Reshaping a nanobody against a Daphnia SAM domain-containing protein

A tryptophan stands out on this target site, lying on a long helix that continues through a mix of charged and hydrophobic side chains. The target is a SAM domain-containing protein from Daphnia, and the binder is a nanobody that meets it with all three CDRs and part of its framework. All structures and outcomes here are computed rather than measured, so they may be mistaken.

Target: MPSITKEMNTSGDNLNPAKPKPKATRPKPVYLWTTYDVQKWFRRHCSDFYTVYSDKMIQNGICGRALLRMNDISLERLGIQNAEHREEIWRQITKLRLKADILEMKDMEIRCKLNQEYKA

Starting nanobody: QVQLVESGGGLVQPGGSLRLSCAASGFTSDRDIIGWFRQDPGKEREFVAALEGPFGITAYADSVKGRFTISRDNAKNTLYLQMNNPKPEDTAVYYCARIIRNLYSSGSKLKIYWGQGTQVTVSS

In silico complex, binder last:
Amino acid sequence: MPSITKEMNTSGDNLNPAKPKPKATRPKPVYLWTTYDVQKWFRRHCSDFYTVYSDKMIQNGICGRALLRMNDISLERLGIQNAEHREEIWRQITKLRLKADILEMKDMEIRCKLNQEYKA
Amino acid sequence: QVQLVESGGGLVQPGGSLRLSCAASGFTSDRDIIGWFRQDPGKEREFVAALEGPFGITAYADSVKGRFTISRDNAKNTLYLQMNNPKPEDTAVYYCARIIRNLYSSGSKLKIYWGQGTQVTVSS
Repeated sequence: MPSITKEMNTSGDNLNPAKPKPKATRPKPVYLWTTYDVQKWFRRHCSDFYTVYSDKMIQNGICGRALLRMNDISLERLGIQNAEHREEIWRQITKLRLKADILEMKDMEIRCKLNQEYKA
Repeated sequence: QVQLVESGGGLVQPGGSLRLSCAASGFTSDRDIIGWFRQDPGKEREFVAALEGPFGITAYADSVKGRFTISRDNAKNTLYLQMNNPKPEDTAVYYCARIIRNLYSSGSKLKIYWGQGTQVTVSS
């Protein structure tokens, strides 16, 4: 039995960018994070490495979209030479990515249900 | 491309156990997320559990945490959901899903591939 493919456009910036001001109740999507947002996350979740590597991330303009693409190879290219440091930072990025994607999937399901009720 | 085939659904007693399987064909990358969702008729699909990446990091819905365990056999390209101590509220169609985030210069988009679903019924 072939799988059913469902693709949904994420259009949060078009659907509801200004109308509800639910600022503090919904975290900013990671793919919209600035370099400042990434630094805040890095300090909180990779605290052992913040003082050592934060400048490398700033200098290379690591925003949320870049963070989401990171793996061992890209961390090494960033200048993080210690393999154990790269593994732990990559682990934290993976946790962040998993949490962010699950949250977006939940939001997509809610929006899909509301559209069905309005359009039906 | 990506194909997902669920199996292992059926009738289970409360307090028993059941293991769902998802045969996933196609390629995997270090950014793929694969997981389980469930749906009652007339309701939205609800997240159950997911597993990501090279580290096998897992996430669970609060309603199943401590009772359900997601795991993967990479050699068989198969995802599992071990359902221990199921409750009548766990009755649903369970869907395997693969989630891929595409990143573009101006944004991002999640693409979700769904299986056909397998019914799990927990008797009262």

Numbering is sequential along each chain, not Kabat or IMGT. Each step makes its replacements in the parent, meaning the best design so far, and is judged against it.

1. p.Ile99Leu/p.Leu103Tyr/p.Tyr104Pro is predicted to be harmless but no help, so the parent stays. In CDR3, Leu99 keeps target Met105 and also reaches Asp101. Tyr103 still rests against target Arg69 but loses the backbone hydrogen bond to it and the contact with Leu68, while Pro104 replaces a residue that only grazed the target. Gains and losses may cancel.

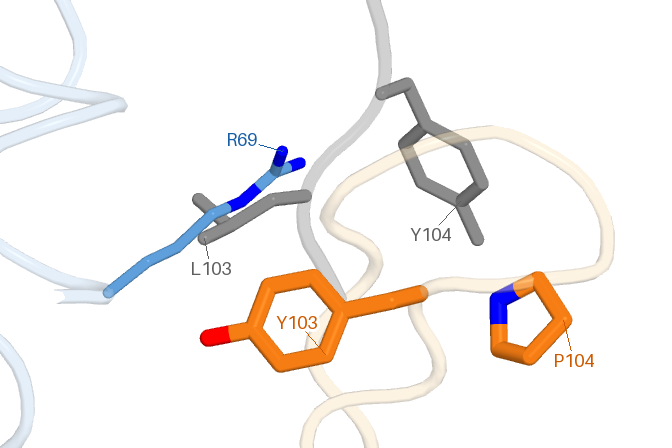
p.Leu103Tyr/p.Tyr104Pro beside target Arg69, with old side chains gray, new ones orange and the target residue blue. These views use one predicted model apiece and draw its polar contacts as dashes; the text follows the consensus of the predictions, so the two can differ.

2. p.Phe55Leu/p.Leu110Ser is predicted to impair binding and is dropped. In CDR2, Phe55 spans target Glu87, Trp90, Arg91 and Thr94, whereas leucine reaches only Trp90 and Arg91. In CDR3, Leu110 covers target Asp101, Glu104, Met105 and Met108, a patch that serine hardly reaches. Either loss of hydrophobic surface could be responsible.

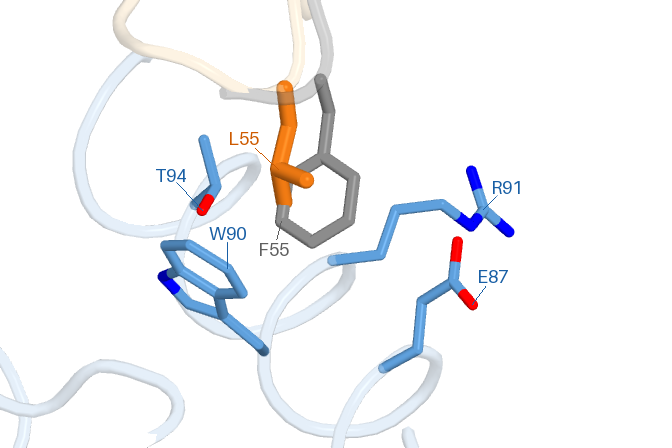
p.Phe55Leu with target Glu87, Trp90, Arg91 and Thr94.

3. p.Phe55Asp/p.Thr58Met is predicted to be severely damaging. The complex cannot be modelled reliably, so the new contacts are unknown. Binder Thr58 was marginal to the interface, which casts suspicion on trading the Phe55 ring for a short, charged group near target Trp90 and the acidic Glu87.

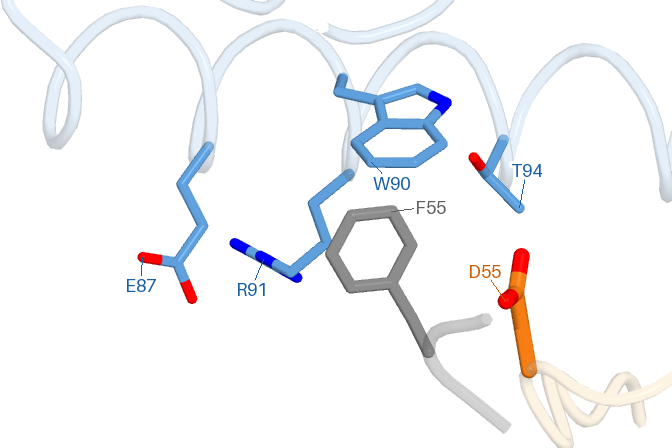
p.Phe55Asp with target Glu87, Trp90, Arg91 and Thr94.

4. p.Ile99Val/p.Leu103Ile/p.Tyr104Ile is predicted to be tolerated, without displacing the parent. Val99 still meets target Met105. Ile103 preserves the contacts with target Leu68 and Arg69, including the backbone hydrogen bond, and adds Arg65, while Ile104 remains peripheral. These aliphatic side chains leave the interface much as it was.

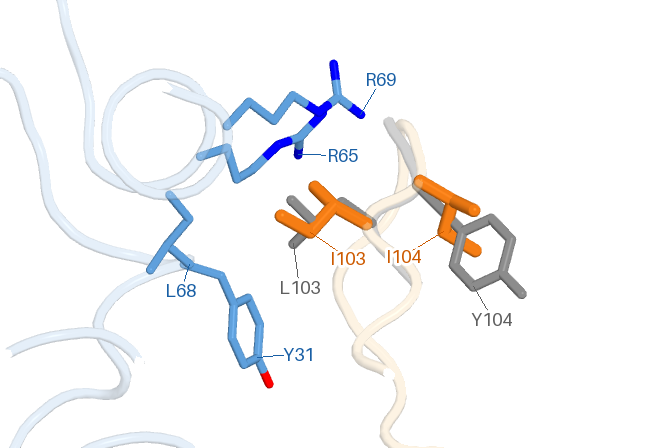
p.Leu103Ile/p.Tyr104Ile near target Tyr31, Arg65, Leu68 and Arg69.

5. With p.Ile33Asp/p.Ser108Thr/p.Tyr113Gln, binding is predicted to diminish. Ile33 in CDR1 lies against target Leu98 and Asp101; aspartate keeps the leucine contact but puts its negative charge close to Asp101. That repulsion is the likeliest cause, since Thr108 still meets target Tyr31 and binder position 113 makes no lasting contact either way.

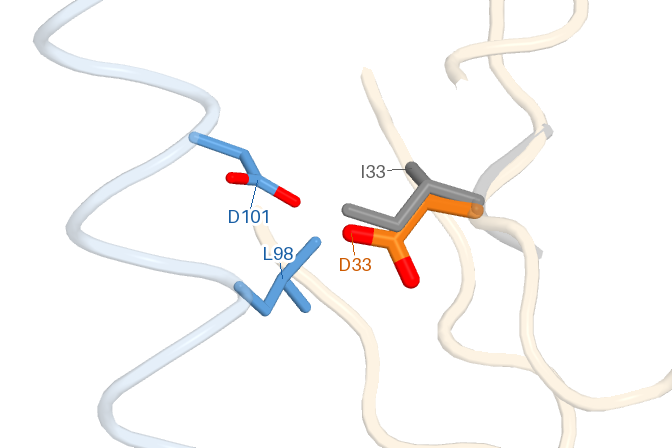
p.Ile33Asp next to target Leu98 and Asp101.

6. p.Ser108Pro/p.Leu110Val/p.Tyr113Arg is predicted to be neutral and is not kept. Pro108 stays on target Tyr31, and Arg113 stays out of the interface. Val110 retains only target Met108 from the patch that leucine covered, while binder Ile99 picks up target Asp101. A smaller hydrophobic residue at 110 apparently suffices in this combination.

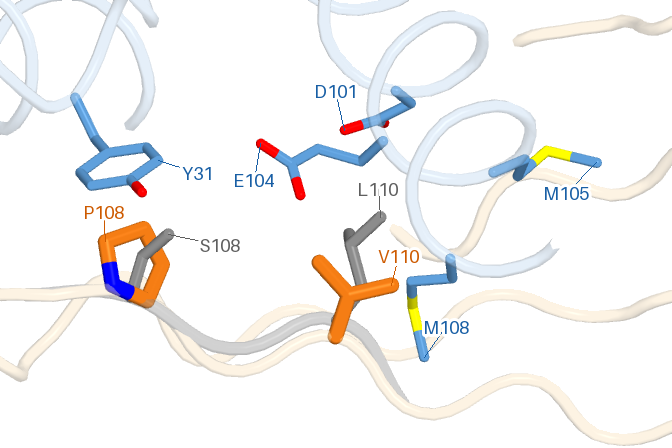
p.Ser108Pro/p.Leu110Val with target Tyr31, Asp101, Glu104, Met105 and Met108.

7. p.Ser105Trp/p.Ser108Ile is predicted to be harmful. In CDR3, Trp105 gains a backbone hydrogen bond to target Arg65 and Ile108 keeps target Tyr31, but the nanobody shifts. Binder Arg101 loses its salt bridge to target Glu104 and approaches the like-charged Arg97, and framework contacts with target Lys106 and Glu109 disappear. The shift seems to cost more than the new bond returns.

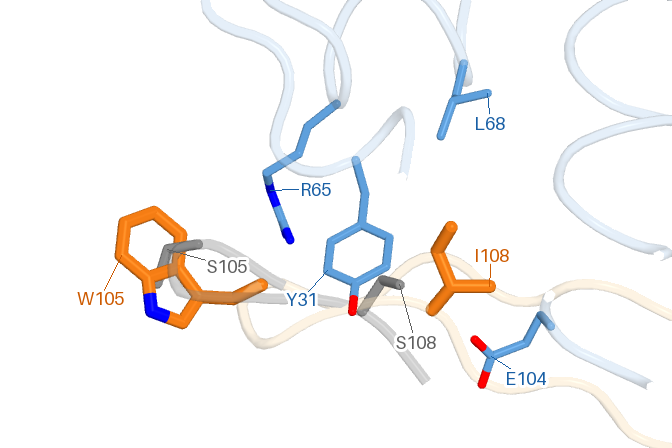
p.Ser105Trp/p.Ser108Ile near target Tyr31, Arg65, Leu68 and Glu104.

8. p.Ile33Val/p.Pro54Gly is predicted to boost binding greatly, and this design becomes the parent. Both positions actually shed contacts: Val33 keeps target Leu98 but leaves Asp101, and Gly54 gives up proline's contact with target Trp90. Elsewhere, binder Arg31 settles against that tryptophan, and framework Arg45 forms a salt bridge with target Glu109. Smaller side chains may let the nanobody seat better, though the contacts do not fully explain so large a gain.

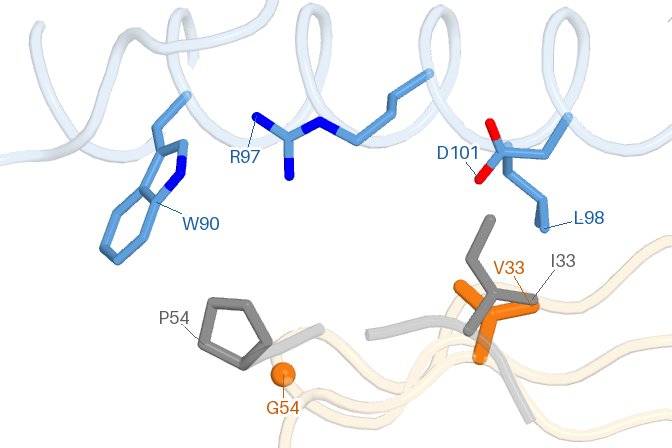
p.Ile33Val/p.Pro54Gly with target Trp90, Arg97, Leu98 and Asp101.

9. p.Glu52Gln/p.Lys109Asn/p.Leu110Arg is predicted to impair binding sharply. Gln52 keeps target Thr94, and Asn109 loses only a glancing contact. Arg110 makes a salt bridge with target Glu104, but gives up Asp101 and the backbone hydrogen bond to Glu104, and nears the target's positive Arg111. The Arg45 salt bridge also goes, as does the backbone hydrogen bond from framework Gly42 to target Lys113. The new charge pair apparently cannot offset all this.

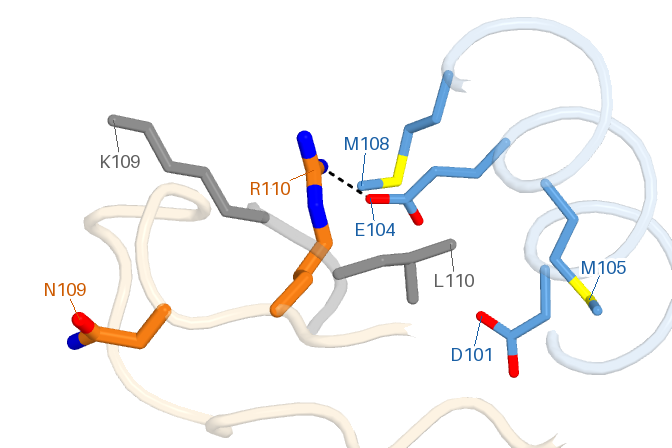
p.Lys109Asn/p.Leu110Arg beside target Asp101, Glu104, Met105 and Met108.

10. p.Ala50Arg/p.Ser105Trp is predicted to be very damaging. Ala50 in CDR2 only brushes target Leu98 and Ile102, and arginine brings a long, charged side chain against Leu98. Trp105, like serine, scarcely reaches target Arg65. The framework loses its links to target Glu109 and Lys113, perhaps because the added bulk disturbs its seating.

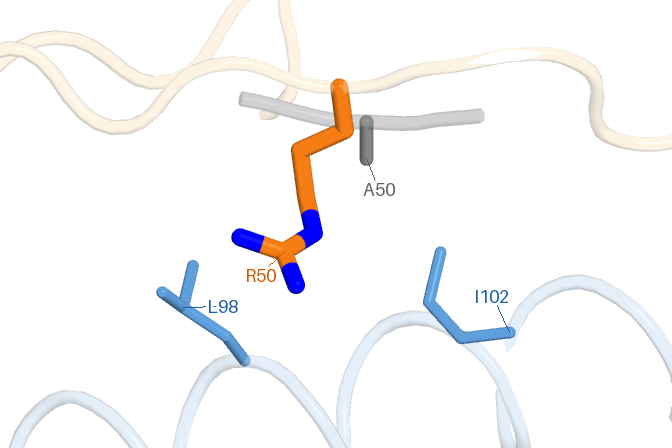
p.Ala50Arg facing target Leu98 and Ile102.

11. p.Phe55Leu/p.Ile99Val is predicted to diminish binding. Leu55 retains target Trp90, Arg91 and Thr94, and Val99 retains target Met105, but binder Arg31 leaves Trp90 and the Arg45 salt bridge breaks. Because Val99 was tolerated in step 4, position 55 is the stronger suspect: leucine may touch the same neighbours without fitting them as a flat ring does.

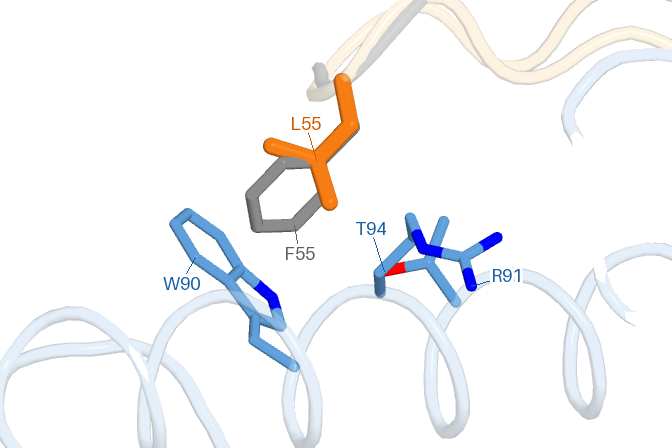
p.Phe55Leu against target Trp90, Arg91 and Thr94.

12. For p.Phe55Tyr/p.Ile57Thr, the predicted effect is strongly harmful. Tyr55 keeps the ring's contacts and hydrogen-bonds to target Glu87. Thr57 hydrogen-bonds to target Thr94 and keeps Lys95, but loses isoleucine's packing against Thr94 and Leu98. Binder Arg31 and Gly42 also lose their partners. Polar groups must shed water to bind, so the new bonds may be poor compensation for hydrophobic contact.

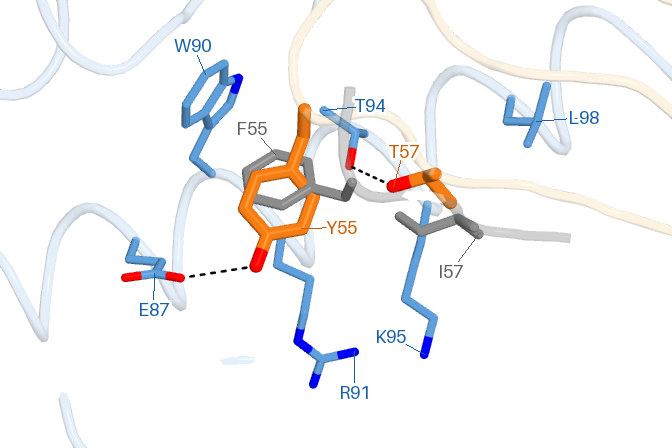
p.Phe55Tyr/p.Ile57Thr with target Glu87, Trp90, Arg91, Thr94, Lys95 and Leu98.

13. p.Phe55Leu/p.Leu103Phe/p.Leu110Trp is predicted to impair binding severely. Leu55 holds only target Thr94, losing Trp90 and Arg91. Phe103 touches target Arg69 without the backbone hydrogen bond, and Trp110 reaches target Met108 but loses Asp101 and the backbone bond to Glu104. With the framework bonds to target Glu109 and Lys113 gone too, no single replacement can be blamed.

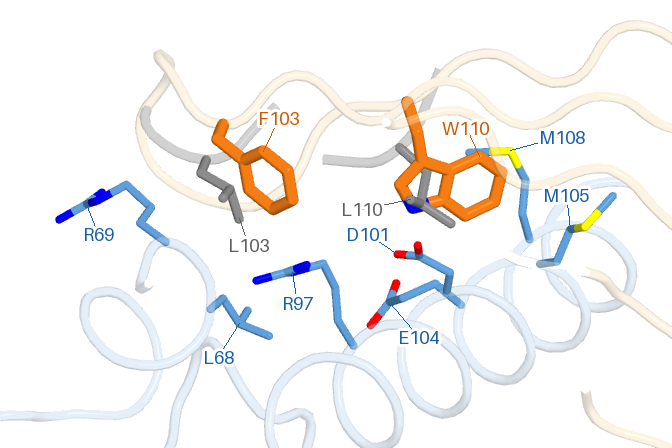
p.Leu103Phe/p.Leu110Trp with target residues including Arg69, Asp101, Glu104 and Met108.

14. p.Arg31Gly/p.Ala59Tyr/p.Ser108Tyr is predicted to be tolerated but no better, so the parent stands. Tyr59 spreads over target Leu98, Lys99 and Ile102. Tyr108 lies among target Tyr31, Leu68, Asp101 and Glu104, hydrogen-bonding to Asp101. However, Gly31 loses target Trp90, and the framework lets go of target Glu109 and Lys113, which may cancel what the rings add.

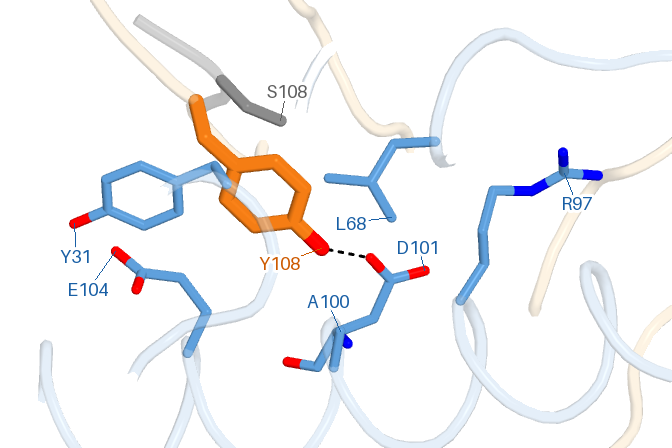
p.Ser108Tyr among target Tyr31, Leu68, Arg97, Ala100, Asp101 and Glu104.

15. p.Arg31Phe/p.Arg101Gly/p.Tyr104Gln is predicted to be damaging. Gly101 removes CDR3's salt bridges to target Asp101 and Glu104, and Phe31 does not take over arginine's place on target Trp90. The nanobody moves, and Gln104 comes to touch target Leu68. Lost charge pairing is a plausible cause, though it is not tested alone.

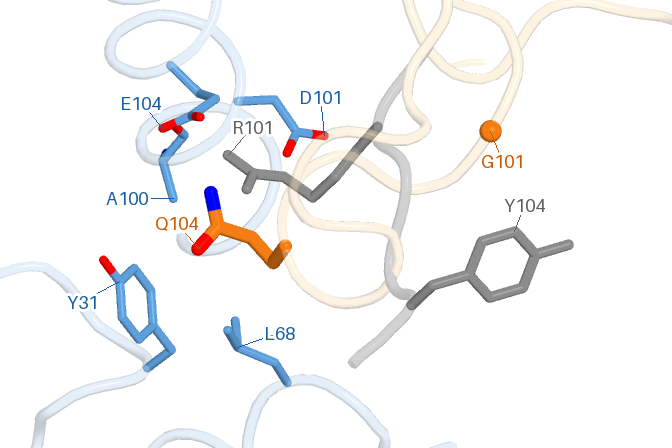
p.Arg101Gly/p.Tyr104Gln near target Tyr31, Leu68, Ala100, Asp101 and Glu104.

16. p.Gly54Glu/p.Ile57Phe/p.Ile112His is predicted to improve binding, and all three replacements pass into the new parent. Glu54 lies against target Trp90 as binder Arg31 leaves it. Phe57 keeps target Thr94 and Lys95 and exchanges Leu98 for Arg91. His112 preserves the contacts with target Met105 and Met108, and framework Trp114 joins it on Met105. A second CDR2 ring may suit the long aliphatic stems of the target's arginine and lysine, but the credit cannot be separated.

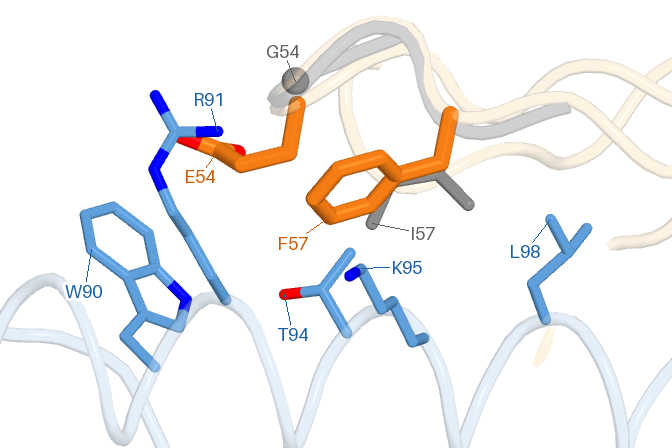
p.Gly54Glu/p.Ile57Phe with target Trp90, Arg91, Thr94, Lys95 and Leu98.

17. p.Phe55Leu/p.Leu110Ser, applied to this parent, is predicted to diminish binding greatly. Leu55 keeps its neighbours, but Ser110 exchanges broad contact with target Asp101, Glu104, Met105 and Met108 for a hydrogen bond to Glu104. The nanobody shifts, and its Leu103 no longer rests against target Arg69. A new salt bridge from binder Glu54 to target Arg97 apparently does not make up the difference.

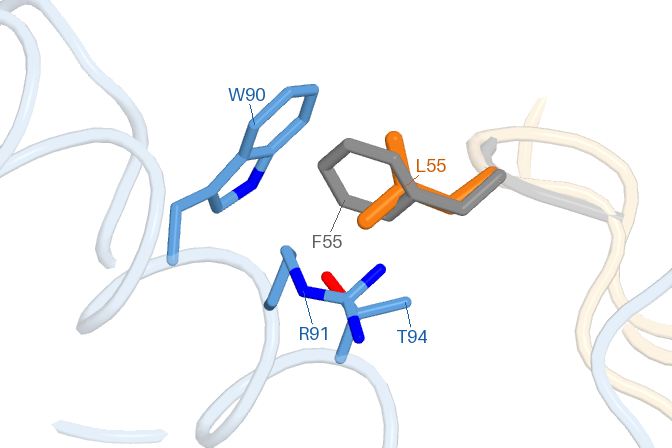
p.Phe55Leu alongside target Trp90, Arg91 and Thr94.

18. p.Glu54Ser/p.Phe57Val/p.Leu103Ile is predicted to be highly damaging. Ser54 only skims target Trp90, Val57 falls short of target Arg91, and Ile103 adds target Arg65 but loses the backbone hydrogen bond to Arg69. The thinner CDR2 surface probably matters. Ile103 may contribute too, since it kept that bond when tolerated in step 4.

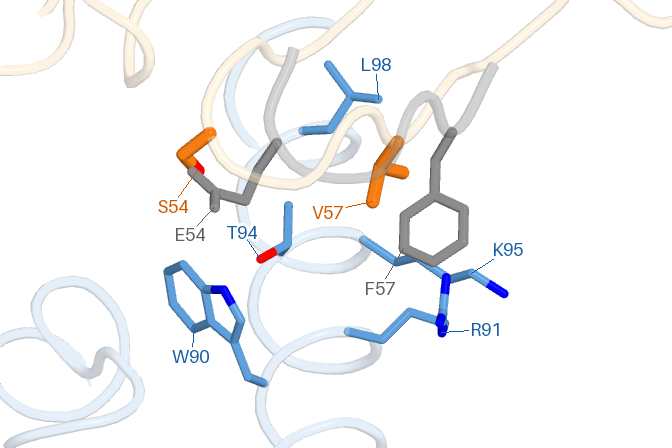
p.Glu54Ser/p.Phe57Val with target Trp90, Arg91, Thr94, Lys95 and Leu98.

The best design comes from step 16. It carries p.Ile33Val/p.Pro54Glu/p.Ile57Phe/p.Ile112His relative to the start and is predicted to bind far better.

Final nanobody: QVQLVESGGGLVQPGGSLRLSCAASGFTSDRDVIGWFRQDPGKEREFVAALEGEFGFTAYADSVKGRFTISRDNAKNTLYLQMNNPKPEDTAVYYCARIIRNLYSSGSKLKHYWGQGTQVTVSS

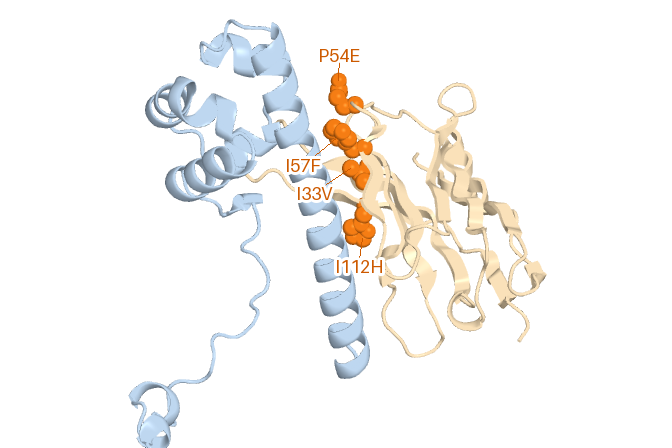
The final complex, with the target pale blue, the nanobody pale orange and side chains that differ from the start as orange spheres.

The predictions favor a binder that covers the long helix from target Trp90 to Lys113. Around target Trp90, Arg91, Thr94 and Lys95, they favor phenylalanine at binder positions 55 and 57. Every design with leucine, aspartate or tyrosine at 55, or threonine or valine at 57, fares worse, although none changes that position alone. Nearby, valine at binder position 33 and glycine or glutamate at 54 feature in the improved designs.

In CDR3, the favored pattern is Arg101 paired with target Asp101 and Glu104, an aliphatic residue at 103 that keeps its backbone bond to target Arg69, and medium-sized aliphatic residues at 99 and 110 by target Met105 and Met108. Isoleucine or histidine at binder position 112 covers the same methionines. The framework completes the interface, with Phe37 and Phe47 on target Met105 and Ile102, and Arg45 and Gly42 reaching target Glu109 and Lys113.

The predictions argue against aspartate at binder position 33, arginine at 50, tryptophan at 105, and serine, arginine or tryptophan at 110. They also discourage giving up hydrophobic coverage or framework contact for a new hydrogen bond or salt bridge.